# Designing a nanobody against an acidic face of a Marinomonas isomerase

A surface rich in carboxylates is an awkward place to bind. Its charged groups are comfortable in water, and a partner that covers them has to replace that water while finding enough nonpolar surface to hold on to. This is the problem at a largely helical site on 5-carboxymethyl-2-hydroxymuconate isomerase from an unclassified Marinomonas. Every structure and binding effect described here is computed, and none has been measured.

The target sequence, possibly one domain of the protein: MPHCIIEYASALKGQIEIETLMDKVTEGCLKSALFELKDIKTRAISYDYYQSAGQTDNADFIHIEVKLLAGRNMLQRKLLSKSILDSVLVLPLAKVSVTVEINDLDTECYAKQILN

The starting binder, a 117-residue nanobody: QVQLVESGGGLVQAGGSLRLSCAASGITFSKVSMAWYRQDPGKQRALVARISIFGVIRYDDSVKGRFTISRDNAKNTVHLQMNSLKPEDTAVYYCNALDSNTYEDYWGQGTQVTVSS

The predicted pose of the binder on its target:
């Protein structure tokens, strides 16, 4: 576990390949040394409508939420967000806000089953 | 020097199958996304299928369910299994590698796929 959820401005589809963005988020998770590759779940959704602070033009964004089981300390969570951000910033992005959010889940309320 | 060498193209009847292969050299294969593009006369190259370094796959809607992209990192190869071929699939197919760190593209020379009705 973690779940990495990427929300992005649909205008970015012509600027970068979303599959490469997803790989960079996964790479950032790996570089944090908190997770095994097989446990990282990454997905993305684009938004057609978005706005920032009354801006009338290009308020393009990438927002990354990482949901993980509780138990990591503040330094570990800070390193995780930084590692993800740094990995994403390798991409040739222009005029876009990139944000990373780290959210602990209640471990006792998390349920999982793999169906084959 | 980066080289991408395609093979497996040719002439096939509609409803038939072909398997395209692309051998990569001169690159760190684990650091590149691999793709197949097609080019129709007078048009820009268009994505057919892509497979990223961590296995994220994307298909053009027109080929979903008929084509399968795969990669073999041990052999530095990417494949496109093309089933249920249609005359509309006729094009030159190009192998592409995208370096995920530099965002630079590399291209093969192309292989012709011709689907007769």
């Amino acid at each position: 576990m973690p779940h990495c959820i990427i929300e992005y401005a649909s205008a970015l589809k012509g600027q970068i390949e979303i599959e490469t963005l997803m790989d960079k988020v996964t790479e950032g998770c790996l570089k944090s040394a908190l997770f095994e590759l097989k446990d990282i779940k990454t997905r993305a959704i684009s938004y057609d409508y978005y706005q920032s602070a009354g801006q009338t033009d290009n308020a393009d964004f990438i927002h990354i939420e990482v949901k993980l089981l509780a138990g990591r300390n503040m330094l570990q969570r800070k390193l995780l967000s930084k590692s993800i951000l740094d990995s994403v910033l390798v991409l040739p992005l222009a005029k876009v806000s990139v944000t990373v959010e780290i959210n602990d889940l209640d471990t006792e309320c998390y349920a999982k089953q793999i169906l084959n | 020097q980066v080289q991408l060498v395609e093979s497996g193209g040719g002439l096939v009847q509609a409803g038939g199958s072909l398997r395209l292969s692309c051998a990569a050299s001169g690159i760190t294969f684990s650091k590149v996304s691999m793709a197949w593009y097609r080019q129709d006369p007078g048009k820009q190259r268009a994505l057919v299928a892509r497979i990223s370094i961590f296995g994220v796959i994307r298909y053009d809607d027109s080929v979903k369910g008929r084509f399968t992209i795969s990669r073999d990192n041990a052999k530095n190869t990417v494949h496109l299994q093309m089933n249920s071929l249609k005359p509309e699939d006729t094009a030159v197919y190009y192998c592409n590698a995208l370096d995920s760190n530099t965002y630079e593209d590399y291209w093969g020379q192309g292989t012709q796929v011709t689907v007769s009705s």

Numbering runs sequentially along each chain, with no antibody scheme. At the start, the binder's CDR2 loop faces the target's acidic E17, E19, D23 and E27, while CDR3 reaches K24 and a patch around L91 and P92. Each design edits the best one so far, called the parent, and is compared with it.

1. What does Y103→P do in CDR3? The binder's Y103 lies against the target's I16, T20, L91 and P92 and hydrogen bonds to the backbone of E17. The modelled interaction gets much weaker, and the variant cannot be placed reliably on the target. Proline lacks both the broad ring and the hydroxyl, and it constrains the backbone, so it probably cannot cover this patch.

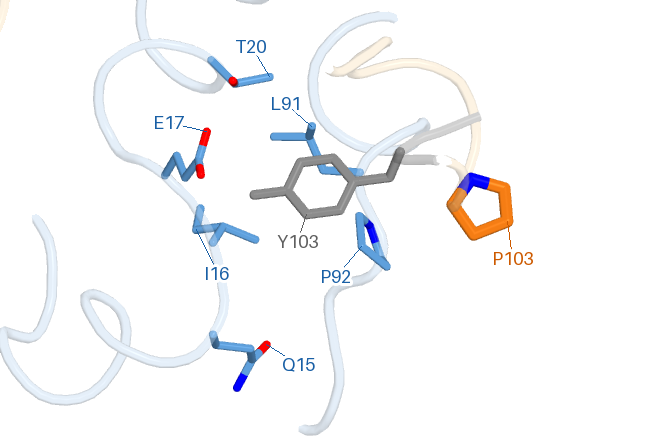
Y103→P laid onto the parent's pose near target I16, T20, L91 and P92, with the old side chain gray, the new one orange and target residues blue. These views use one predicted model apiece and draw its polar contacts as dashes; the text follows the consensus of the predictions, so the two can differ.

2. How does V56→S fare in CDR2? The valine rests on the target's E19 and M22. Predicted binding is sharply reduced, with no dependable pose. A hydroxyl may be a poor substitute for nonpolar surface beside the methionine, though the loss of bulk could also matter.

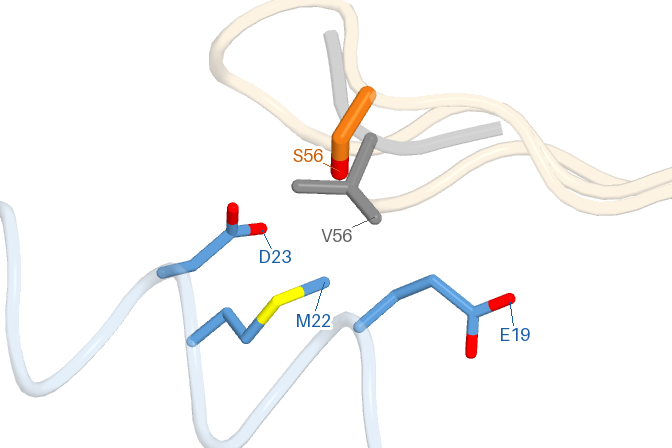
V56→S beside target E19, M22 and D23.

3. What happens with S33→D in CDR1? This serine only grazes the target's T20 and D23. The edit is predicted to diminish binding greatly, and the binder's position becomes uncertain. A likely cause is repulsion between the new carboxylate and D23.

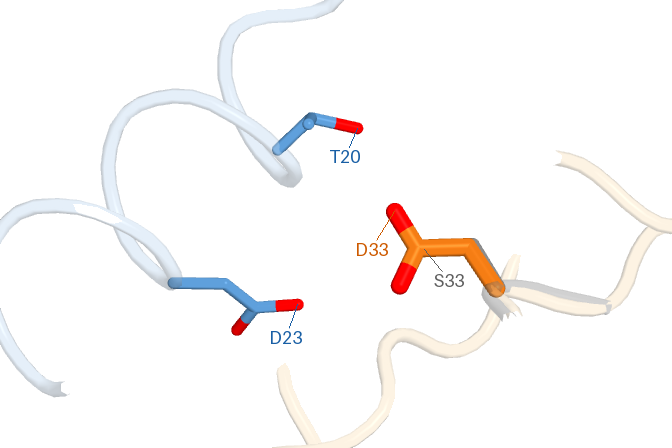
S33→D laid onto the parent's pose, next to target T20 and D23.

4. Can F54→L serve in CDR2? The phenylalanine spreads across the target's D23, T26, E27, L30 and L37. The modelled interaction gets far weaker, and no clear binding mode emerges. Leucine is also hydrophobic, which suggests that this surface needs the breadth and flatness of the ring.

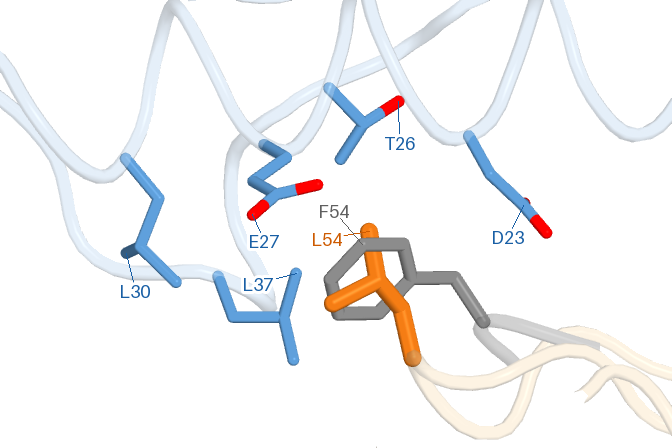
F54→L among target D23, T26, E27, L30 and L37.

5. What comes of S52→K? This CDR2 serine hydrogen bonds to the target's D23. Predicted binding is greatly reduced, and the variant finds no convincing pose. The charge complements the site, but lysine is probably too long for a place where a short side chain already reaches its partner.

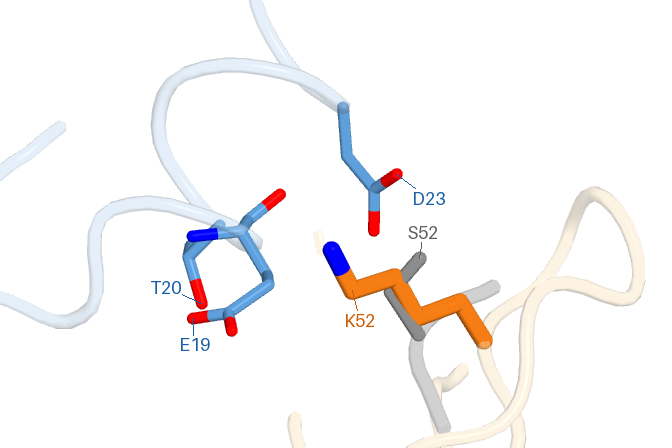
S52→K near target E19, T20 and D23.

6. How does V56→A/S100→I change things? V56 touches the target's E19 and M22, while S100 in CDR3 makes a backbone hydrogen bond to K24. The modelled interaction gets much stronger, and this design becomes the parent. A56 still touches E19, I100 lies against T20 and K24, and the binder's R50 stops packing against E19. Isoleucine plausibly covers the threonine's methyl and the lysine's hydrocarbon stem, but this design alone cannot divide the credit between the edits.

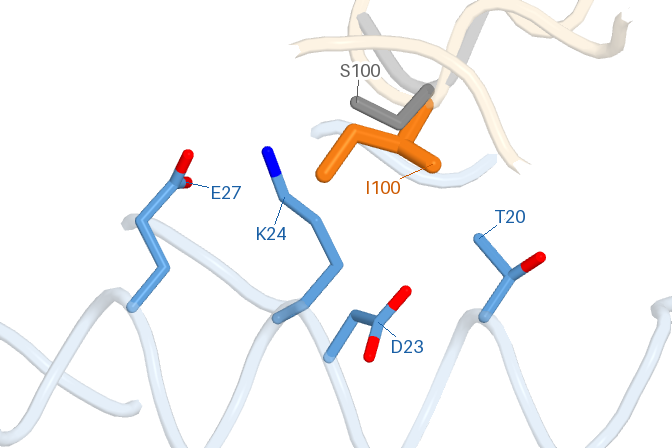
S100→I, one edit of the pair, with target T20, D23, K24 and E27.

7. What is the effect of R50→N/Y103→H? R50 in CDR2 forms a salt bridge with the target's E17, and Y103 covers the patch from I16 to P92. Together the edits are predicted to diminish binding severely, leaving no trustworthy pose. Asparagine gives up the charge pair and histidine offers a smaller, more polar ring, so either could be responsible.

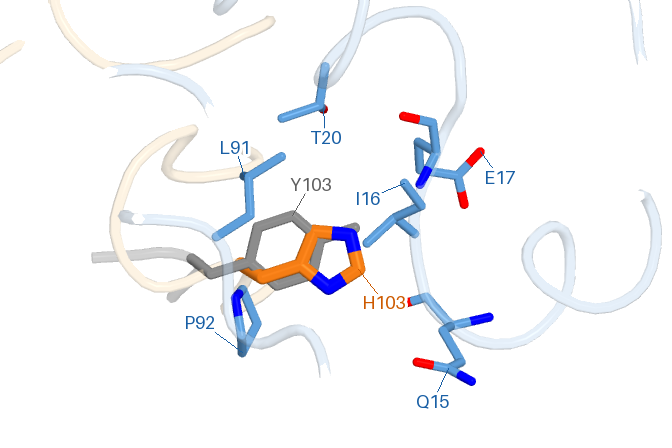
Y103→H, one edit of the pair, near target I16, T20, L91 and P92.

8. Where does R58→H/L98→N lead? R58 in CDR2 pairs with the target's E17 and E19, while L98 in CDR3 just brushes E17 and T20. Predicted binding is much reduced. H58 touches E19 without the salt bridges, and N98 makes no lasting contact. The unedited Y103 also loses its hold on I16, T20 and the E17 backbone. Both the lost charge and the disturbed tyrosine may contribute.

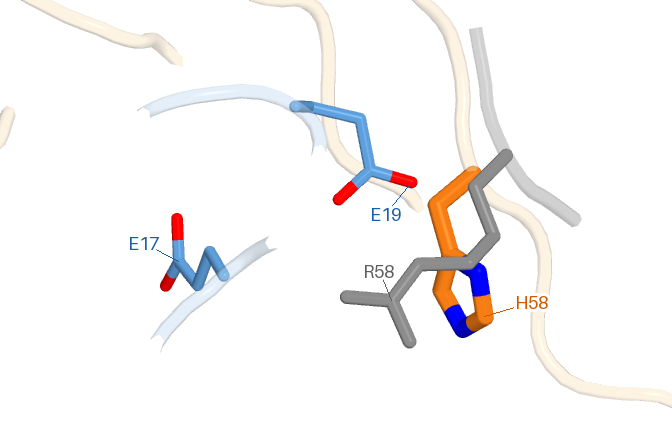
R58→H, one edit of the pair, facing target E17 and E19.

9. How does I100→Y play out? The parent's isoleucine sits against the target's T20 and K24. The modelled interaction gets far weaker, and the complex has no well-defined arrangement. A long, rigid ring may not fit where a compact branched side chain does.

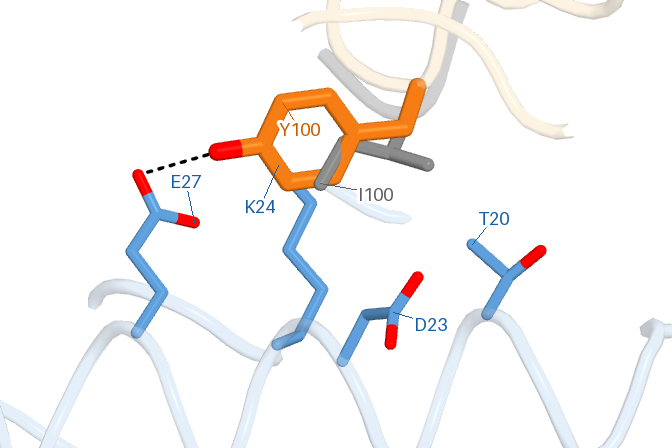
I100→Y beside target T20, D23, K24 and E27.

10. And what about I100→S? This swaps the side chain lying on the target's T20 and K24 for the original serine, while keeping A56. Predicted binding is again heavily reduced, with no reliable pose. The isoleucine therefore appears essential to the gain in design 6, presumably through its nonpolar contact. Whether A56 adds anything alongside it remains open.

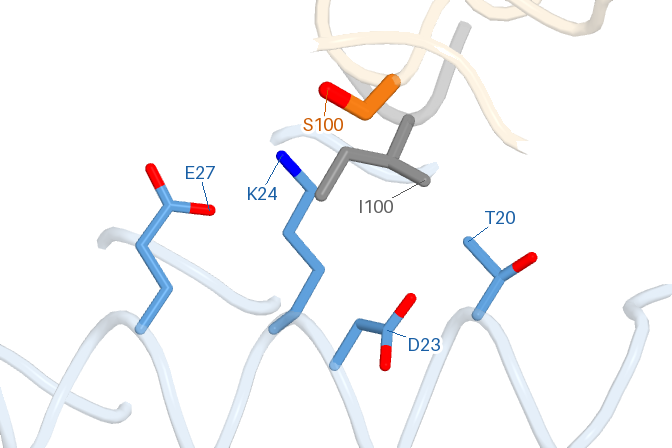
I100→S beside target T20, D23, K24 and E27.

11. What does N101→E bring to CDR3? The asparagine hydrogen bonds to the target's K24. The edit is predicted to diminish binding substantially. E101 does form a salt bridge with K24, but it also sits close to the target's E27. Repulsion there probably outweighs the new pair, a reason to check every neighbor of an added charge.

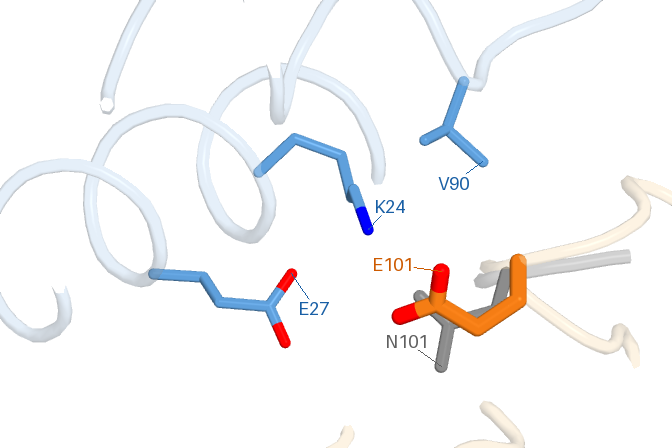
N101→E with target K24, E27 and V90.

12. Does D105→Y make a difference? This CDR3 aspartate has no consistent contact with the target. Predicted binding is improved, and the design becomes the new parent. Y105 hydrogen bonds to the target's E17. The gain may come from that bond, from removing a negative charge near an acidic surface, or from both.

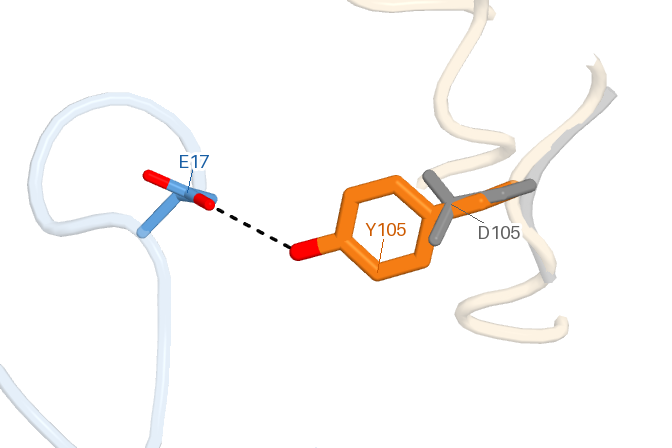
D105→Y and target E17.

13. What follows from I53→K/N101→Q? I53 in CDR2 touches the target's D23 and hydrogen bonds to it through the backbone, while N101 bonds to K24. Predicted binding is essentially unchanged, so the parent stays. K53 keeps the backbone bond and trades packing on D23 for a salt bridge with E27, and Q101 still bonds to K24. The edits may each be neutral, or they may offset one another.

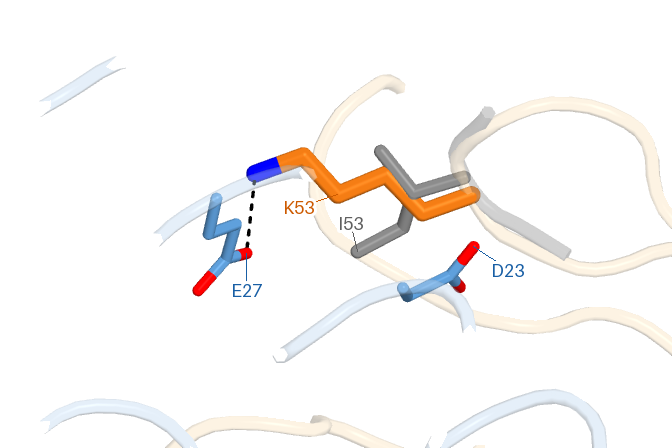
I53→K, one edit of the pair, with target D23 and E27.

14. What does L98→N do on its own? In the current parent, the leucine rests against the target's E17. The modelled interaction gets much weaker. N98 hardly reaches E17, and Y103 again loses I16, T20 and its bond to the E17 backbone. This echo of design 8 suggests that L98 holds the tyrosine in position, and so matters more than its own contact implies.

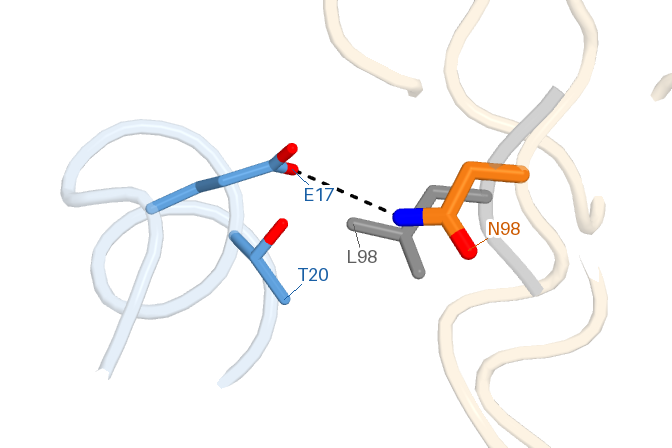
L98→N near target E17 and T20.

15. How does I53→V compare? The isoleucine lies against the target's D23 and makes a backbone hydrogen bond to it. The edit is predicted to boost binding, and it is carried into a new parent. V53 makes the same contacts with one carbon fewer, so the contacts do not explain the gain.

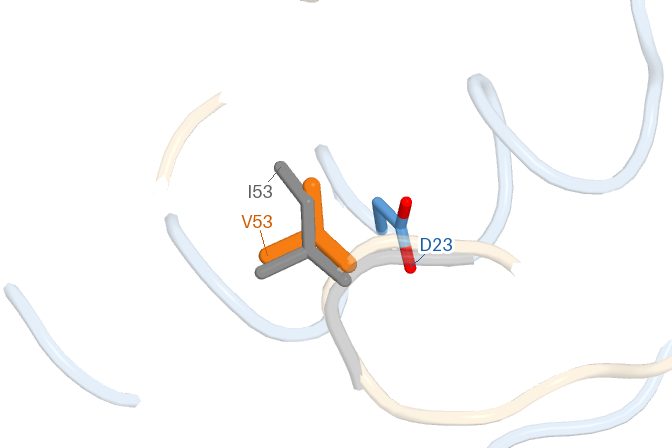
I53→V next to target D23.

16. What is the result of Y103→V? The tyrosine spans the target's I16, T20, L91 and P92 and bonds to the E17 backbone. Predicted binding is reduced. V103 reaches only P92, and the hydrogen bond is gone. Valine is nonpolar but seems too short to bridge the patch.

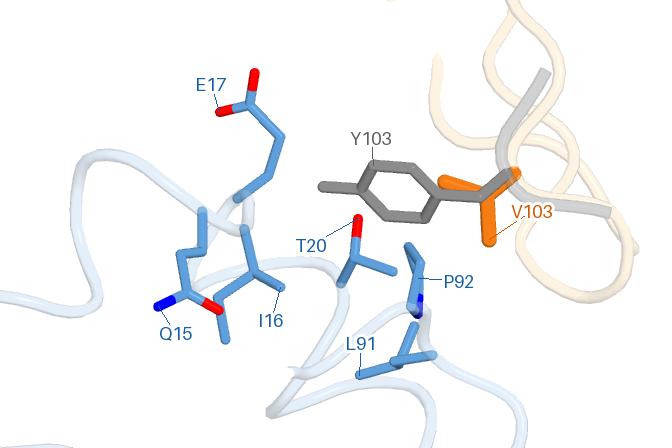
Y103→V near target I16, E17, T20, L91 and P92.

17. How does CDR2 take S52→E/F54→K? S52 touches the target's E19 and bonds to D23, while F54 covers the surface from D23 to L37 and adds a backbone bond to D23. The modelled interaction gets far weaker, and no credible pose remains. Glutamate would put a negative charge between acidic residues, and lysine would remove the ring from L30 and L37. Either could account for the loss.

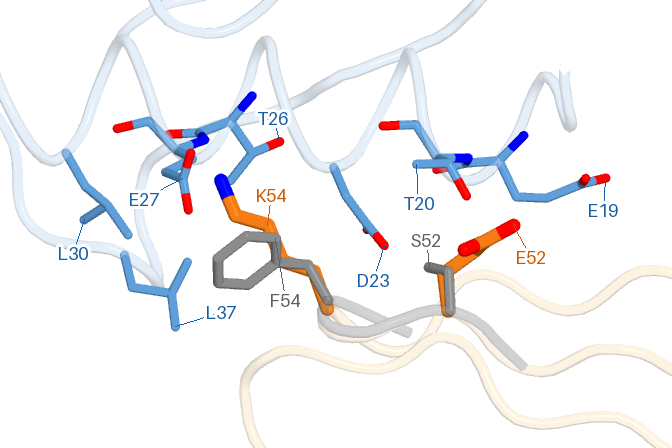
S52→E/F54→K laid onto the parent's pose, with target E19, D23, T26, E27, L30 and L37.

18. What about S52→K/F54→Y? These edits replace the same serine at the target's E19 and D23, and the same ring over T26, E27, L30 and L37. The pair is predicted to diminish binding markedly. K52 forms a salt bridge with D23, and Y54 covers the same residues as before but lacks the backbone bond. Meanwhile V53 loses D23 and R50 stops packing against E17. Given design 5, the lysine may be crowding the loop out of place, though the tyrosine's share is unknown.

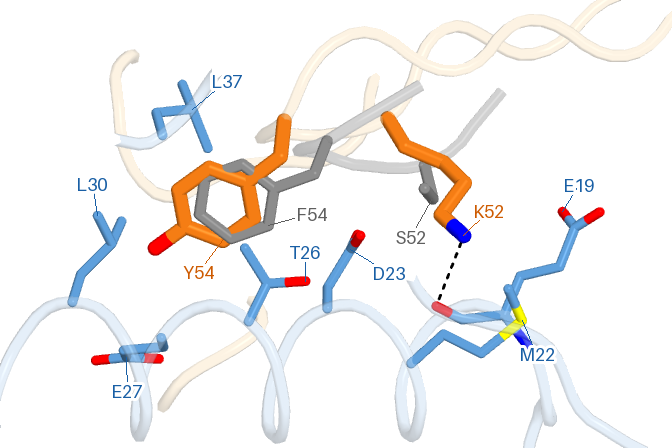
S52→K/F54→Y with target E19, M22, D23, T26, E27, L30 and L37.

The best design overall is design 15, which carries I53→V/V56→A/S100→I/D105→Y. Its predicted binding is much improved over the start, and its interface is modelled with confidence.

Its sequence: QVQLVESGGGLVQAGGSLRLSCAASGITFSKVSMAWYRQDPGKQRALVARISVFGAIRYDDSVKGRFTISRDNAKNTVHLQMNSLKPEDTAVYYCNALDINTYEYYWGQGTQVTVSS

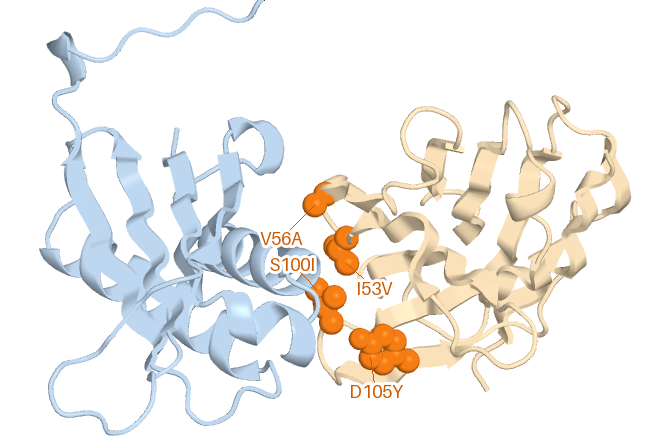
The final complex, with the target pale blue, the binder pale orange and the side chains that differ from the start as orange spheres.

So what does this target want from a binder? The predictions favor well-fitted nonpolar contacts among the charges. The binder's F54 lays a ring over the target's T26, L30 and L37. Y103 spans I16, T20, L91 and P92, apparently supported by L98. Position 100 does best with isoleucine against T20 and K24, where serine seems too slight and tyrosine too large. Valine is preferred to isoleucine at 53, and small nonpolar side chains appear to suit 56.

Around these, the favored design meets the target's charges with a small serine at 52 for D23, a neutral amide at 101 for K24 and a tyrosine at 105 for E17. It also keeps R50 paired with E17, R58 with E17 and E19, and K31 with E27, although none of these binder residues is tested alone.

The predictions argue against new carboxylates near the target's D23 or E27, long side chains at binder position 52, a polar replacement for L98 and smaller substitutes for F54 or Y103. A new salt bridge is not enough to recommend an edit here, since none of the designs whose edited residues form one is predicted to bind better than its parent.